# Minibinder variants against a Bacteroidales carboxypeptidase-like regulatory domain-containing protein

Target sequence: MKKLAVILIATILAANVVSARNDDKKEAKSSNTSSMVKTIKGVVVDKTTGEGLAGASVMVNDKVIYTDFEGNFSVKLSEPKAKIRVGLISYSTTELEINKNLNELKVELDAVE

Starting binder: SYEEFRRLFGGAPFEAGDEDERLEAYREMADALGEWIRENPDEATPRMYRIYRRMRRRLEIAYRRRARAAQ

Backbone model:
Amino acid sequence: MKKLAVILIATILAANVVSARNDDKKEAKSSNTSSMVKTIKGVVVDKTTGEGLAGASVMVNDKVIYTDFEGNFSVKLSEPKAKIRVGLISYSTTELEINKNLNELKVELDAVE
Amino acid sequence: SYEEFRRLFGGAPFEAGDEDERLEAYREMADALGEWIRENPDEATPRMYRIYRRMRRRLEIAYRRRARAAQ
């Protein structure tokens, strides 16, 4: 079954490193791929309350990702810069420009009545 | 675990083109959270219920707005 047993045997106290079957860290060689791709992390919050906004859409180029239940997201940027559009149902949309010099960013959205 | 559940929805790229697709994705996230809470009663916290309830309320507001805009 997916070689999970092999990974367990080869490397570790099957304890917490069993997250290896998640593949997002071990096979995420793209997260540490050459300087051509940068991972930028961010959070989307309600401008008035400061609350993290779950399920907000973050569009980069022609792909959309969604924030987690605490409002966090990460995007991979292969270009020197990109324009992103952030939105959520019942909130106004915000556009901003990001570049490979950024490590983190905070996006504030205004609720729309 | 909750942390595994969060990874399934946070950061995953979806190809969504318009408001209908974004609304559908949001609904799927809310439904998944509700299902997870029901399937993991020992790990469900008041915060998770609060997040779920908040997402459901936003969906209801969005559905009402869509219904009115369609008229």

The structures and outcomes described here are model predictions, and none has been checked by experiment.

## The binder's loop and helices

The first variant is Phe9→Trp + Arg54→Leu + Leu59→Phe, in the binder's loop and helix 3. The parent, here the starting design, has no reliable placement on the target, so its residues have no assignable contacts. The score is essentially unchanged, and the larger aromatics bring no defined binding mode.

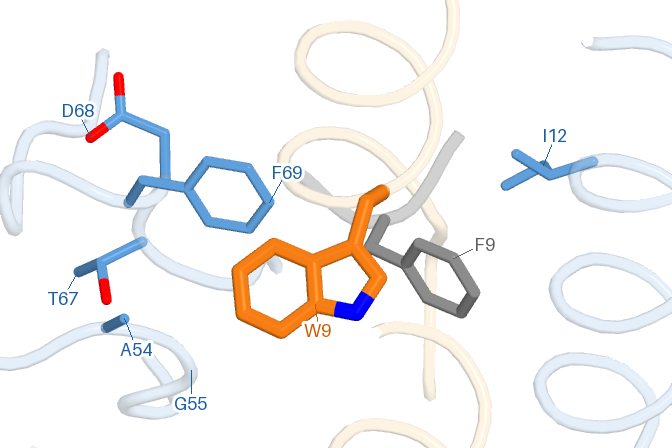
Phe9→Trp near target Ala54, Asp68 and Phe69, with old side chains gray, new ones orange and target residues blue. Each close-up shows one of several predicted models, with close polar atoms joined by dashes; a bond that most other predictions lack is treated as absent in the text.

Gly11→Asn replaces a flexible loop residue with a polar one. Predicted binding stays level, and the placement remains uncertain.

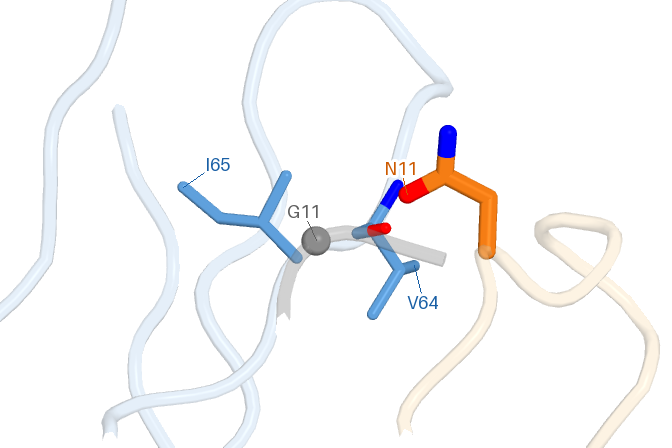
Gly11→Asn with target Val64 and Ile65.

Glu15→Met + Arg22→Leu + Arg54→Lys removes charges from the loop and helix 2 and retains one in helix 3. The variant ties with the parent, and the added hydrophobic surface finds no dependable partner.

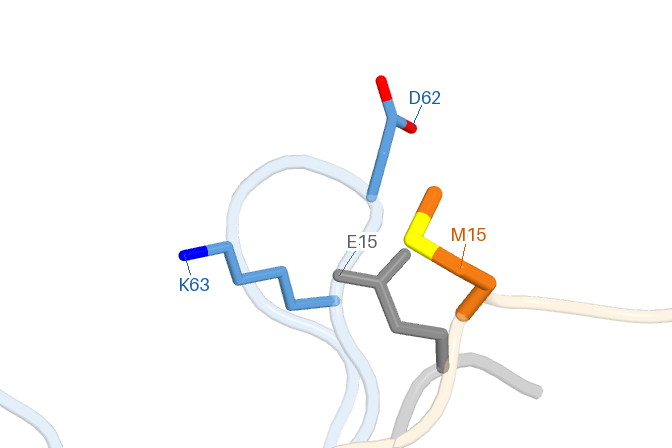
Glu15→Met beside target Asp62 and Lys63.

Leu59→Val + Ala62→Ser puts two weaker helix formers into helix 3. No gain or loss is predicted, and the binder still has no settled position.

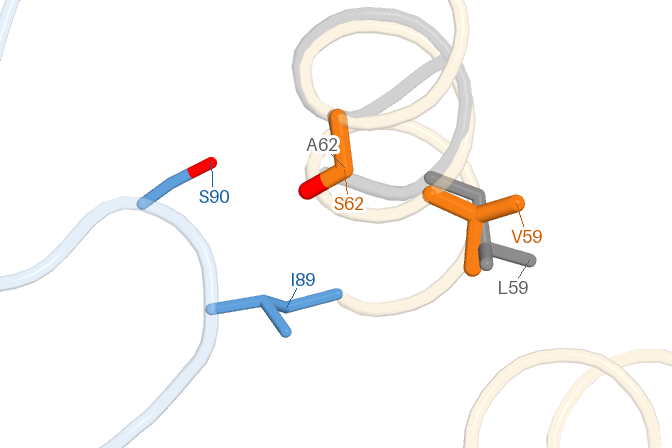
Leu59→Val + Ala62→Ser with target Ile89 and Ser90.

Arg6→Met takes a positive charge off helix 1. Expected affinity is about the same. Met6 lies against target Phe69, a reasonable hydrophobic pairing that is apparently not enough by itself.

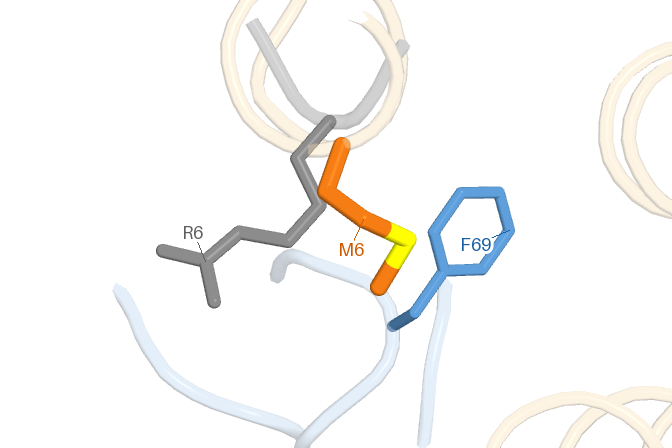
Arg6→Met and target Phe69.

Glu4→Asp + Arg22→Leu shortens an acid in helix 1 and revisits the helix 2 leucine. The score hardly moves. Asp4 has no consistent partner and Leu22 only grazes target Ser57, so neither offers much grip.

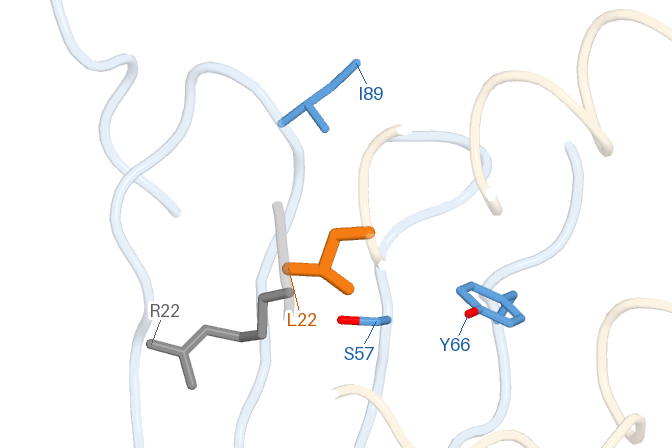
Arg22→Leu among target Ser57, Tyr66 and Ile89.

Arg7→Gln + Glu21→Arg + Arg65→Met alters a charged residue in each helix. It comes out even with the parent. Gln7 makes no lasting contact, while Arg21 brushes target Tyr66 and Met65 brushes target Ser90 and Glu113, all probably too peripheral to matter.

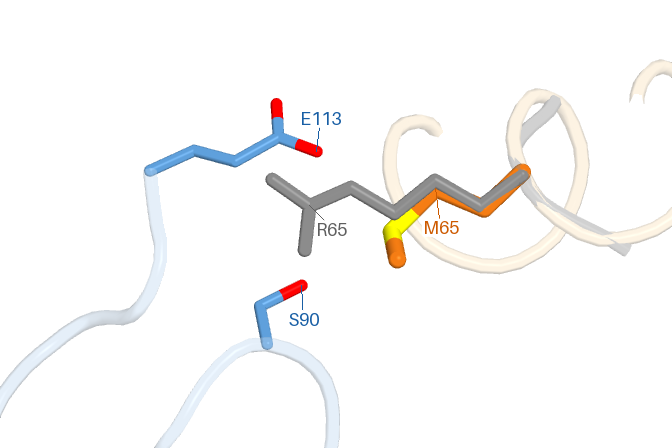
Arg65→Met near target Ser90 and Glu113.

## The loop, helix 2 and helix 1

Gly10→Asn + Pro13→Met + Glu21→Phe replaces a loop glycine and proline, along with a helix 2 acid. This variant is inferior by the score. With no credible placement, contacts cannot explain the result, though losing glycine and proline could alter the loop's preferred shape.

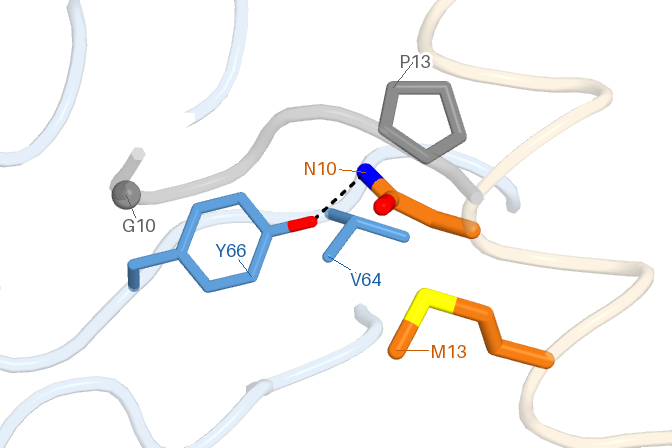
Gly10→Asn + Pro13→Met with target Val64 and Tyr66.

Met29→Thr puts a short, branched side chain in helix 2. Predicted binding is comparable to the parent's, and the binding mode remains unresolved.

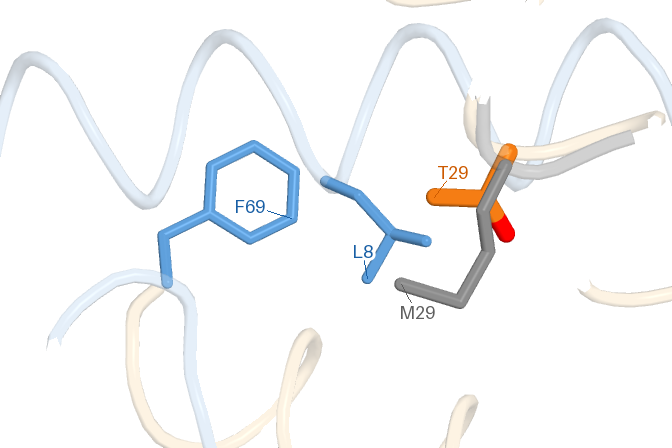
Met29→Thr with target Leu8 and Phe69.

Ala16→Gly removes a methyl group from the loop. The change is neutral by the score, and Gly16 makes only glancing contact with target Met59.

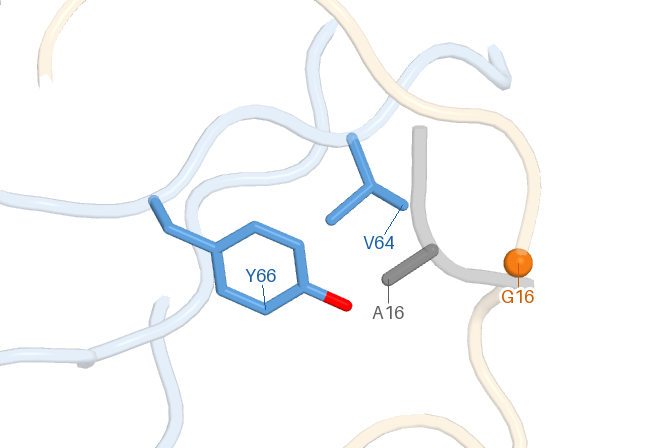
Ala16→Gly with target Val64 and Tyr66.

Glu4→Ala + Glu15→Pro + Leu23→Ile removes two acids, constrains the loop and reshapes a helix 2 side chain. Expected binding is no different, and no clear placement emerges. The starting design remains the parent.

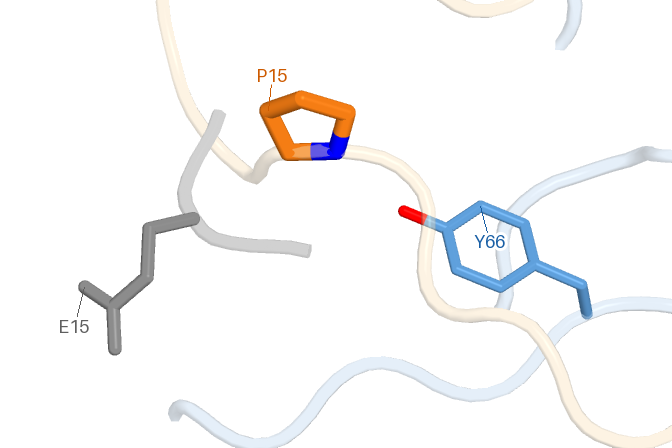
Glu15→Pro and target Tyr66.

Phe5→Leu exchanges a helix 1 ring, which has no assignable contacts, for a smaller aliphatic side chain. The variant is predicted to bind far more tightly and becomes the parent. Leu5 packs against target Phe69, and the binder now has a defined placement. This single mutation accounts for the gain, perhaps because leucine leaves room for the target's ring to settle among the binder's helices.

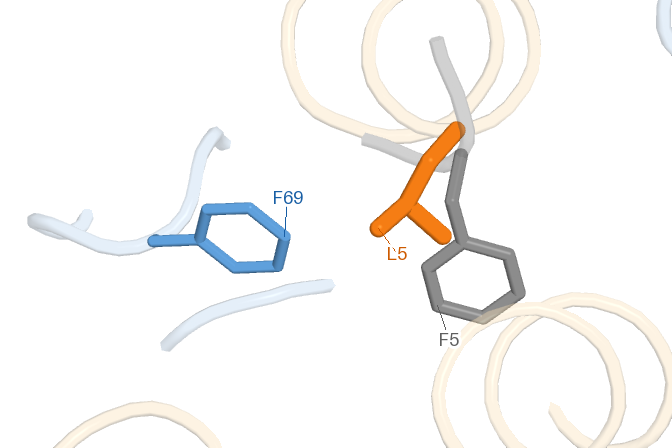
Phe5→Leu beside target Phe69.

## Around the target's Tyr66 and Ile89

In Phe9→Tyr + Ala25→Val, the original Phe9 rests on target Ala54, Gly55, Asp68 and Phe69, while Ala25 just reaches target Tyr66. The result is a predicted loss. The binder shifts, with Val25 pressing on Tyr66 and Tyr9 left only skimming that ring. Binder Met29 gains packing on target Gly55 and Phe69, and binder Arg47 gains a salt bridge to target Glu70. However, binder Pro13 leaves target Ile65, and binder Ala16 loses its packing on target Asp62 and Lys63. Valine's extra bulk may displace the loop, but the two mutations are not separated.

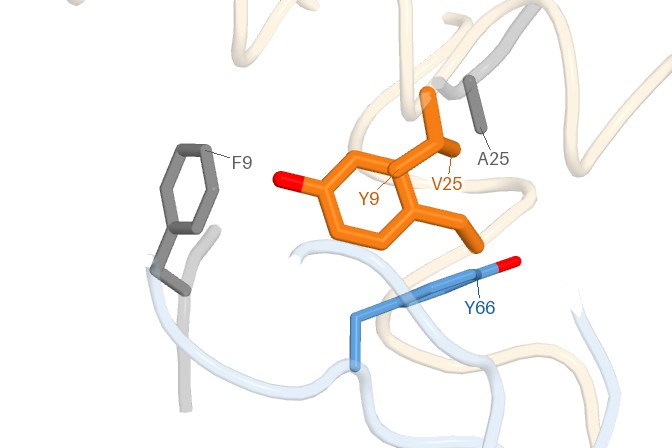
Phe9→Tyr + Ala25→Val with target Tyr66.

Phe14→Gln + Tyr26→His + Ala62→Gly makes three side chains smaller. In the parent, Phe14 forms a backbone hydrogen bond with target Val64 and lies on target Tyr66. Binder Tyr26 covers target Gly55, Leu88 and Ile89, and binder Ala62 lightly touches Ile89. The variant is expected to be a stronger binder, and all three mutations carry forward.

Gln14 keeps the backbone bond, which needs no aromatic side chain, but loses the Tyr66 packing. His26 retains only Ile89, and Gly62 stays marginal. Binder Ile61 now meets target Ile89, while binder Leu23 and Leu59 withdraw from it. Smaller residues may let the helices seat differently, but the contacts do not clearly explain the gain or credit any one mutation.

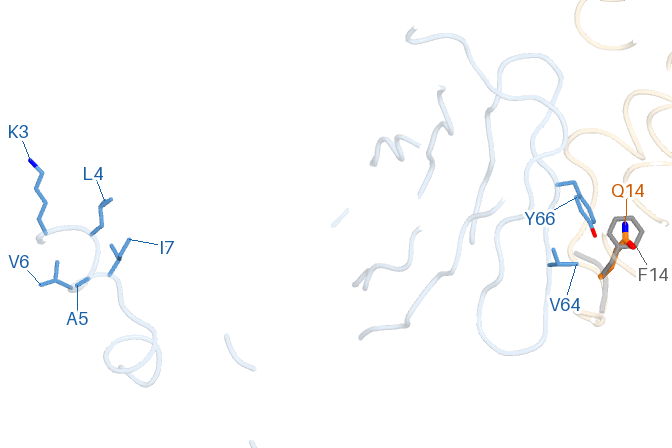
Phe14→Gln with target Val64, Tyr66 and the stretch from Lys3 to Ile7.

Ala16→Asn + Ile61→Lys + Arg65→Met touches both the loop and helix 3. Ala16 sits against target Asp62 and Lys63, with a backbone hydrogen bond to Asp62. Binder Ile61 packs on target Ile89, and binder Arg65 grazes target Ser90. The variant is predicted to bind more weakly than the parent.

Asn16 preserves the backbone bond and packs on target Met59 and Lys63. Lys61 lies on Ser90 instead, and Met65 has no stable contact. Binder Arg58 also leaves target Ile89, although binder Leu23 returns to it and Gln14 reaches target Tyr66. Replacing a hydrophobic partner of Ile89 with a charged one is a plausible cost, though it is not tested alone.

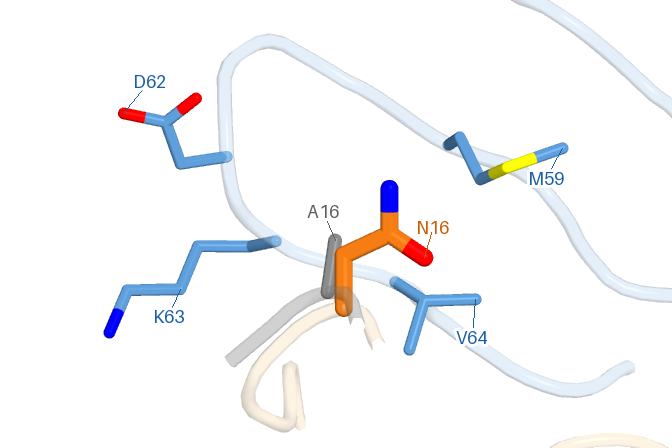
Ala16→Asn among target Met59, Asp62, Lys63 and Val64.

## Around the target's Asp68, Phe69 and Glu70

Phe9→Tyr + Gly11→Asn pairs two loop mutations seen earlier. The parent's Phe9 contacts target Ala54, Asp68 and Phe69, and its Gly11 skims target Ile65 and Tyr66. The pair is superior by the score and becomes the parent. Tyr9 stays on Asp68 and Phe69 but leaves Ala54, while Asn11 lightly touches target Ile65 and Ser74.

Tyrosine may suit this partly polar patch, although no new hydrogen bond appears at either position to explain the gain. Tyr9 was part of a predicted loss alongside Val25, and Asn11 was neutral in the starting design, so their value seems to depend on context.

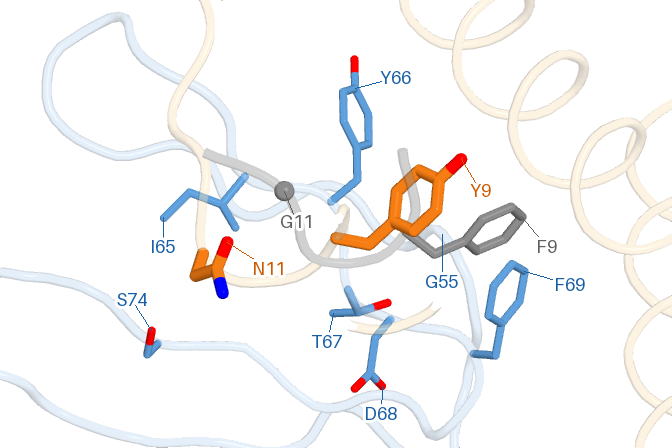
Phe9→Tyr + Gly11→Asn with target Ile65, Tyr66, Asp68, Phe69 and Ser74.

Tyr2→Glu + Tyr9→Phe + Arg47→Leu alters three residues around one target loop. Tyr2 packs on target Phe69 and hydrogen-bonds to target Glu70, Tyr9 rests on target Asp68 and Phe69, and Arg47 forms a salt bridge with Glu70. The predicted loss is large.

Glu2 has no steady partner, Phe9 keeps only Phe69, and Leu47 scarcely reaches Phe69 and Glu70. As the binder shifts, its Arg6 loses a salt bridge to target Asp68, its Gly10 a backbone bond to target Ser74, and its Arg22 the packing on target Tyr66. New packing by binder Pro13, Met29 and Met48 does not compensate. Removing both polar partners of Glu70 while adding an acid nearby is the likeliest cause, though the individual effects are unresolved.

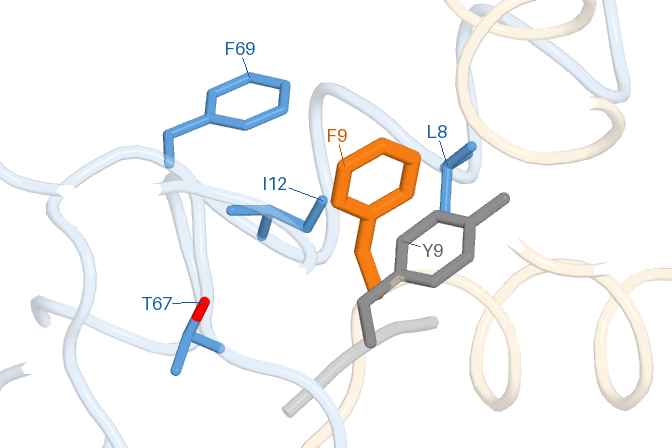
Tyr9→Phe with target Leu8, Ile12, Thr67 and Phe69.

## The whole interface

The best design carries Phe5→Leu + Phe9→Tyr + Gly11→Asn + Phe14→Gln + Tyr26→His + Ala62→Gly. It is far superior to the start by the score, and its interface is modelled with confidence.

Final binder: SYEELRRLYGNAPQEAGDEDERLEAHREMADALGEWIRENPDEATPRMYRIYRRMRRRLEIGYRRRARAAQ

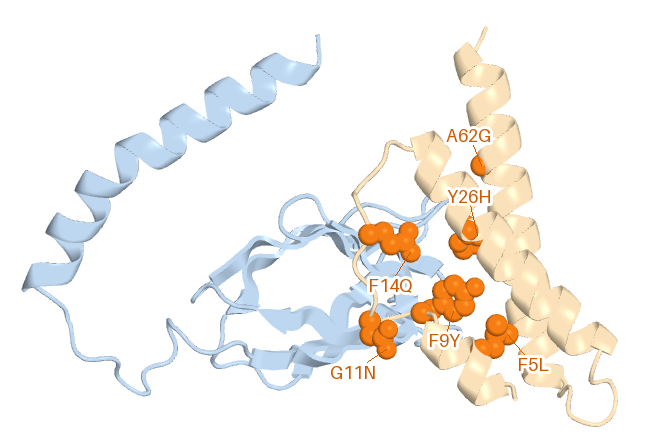
The final complex, with the target pale blue, the binder pale orange and side chains that differ from the start as orange spheres.

The predictions favor a hydrophobic pocket for target Phe69, built from binder Tyr2, Leu5, Tyr9, Met29, Leu33, Ile51 and Met55. Leucine over phenylalanine at position 5 is the only gain traced to one mutation. Nearby, the favored design answers target Asp68, Glu70 and Glu51 with binder Arg6, Arg47 and Arg54 respectively, and Tyr2 also hydrogen-bonds to Glu70.

The binder's loop follows the target's strand through backbone hydrogen bonds: Gly10 to target Tyr66 and Ser74, Gln14 to target Val64, and Ala16 to target Asp62. Binder Pro13 rests on target Ile65, and binder Glu15 pairs with target Lys63. Binder Gln14, Arg22 and the small Ala25 pack on target Tyr66. Binder His26 hydrogen-bonds to the backbone of target Gly55 and joins binder Arg58 and Ile61 around target Ile89.

On the evidence of combined mutations only, the predictions argue against replacing binder Gly10 and Pro13, enlarging Ala25, putting a charge at position 61, or stripping target Glu70 of its polar partners.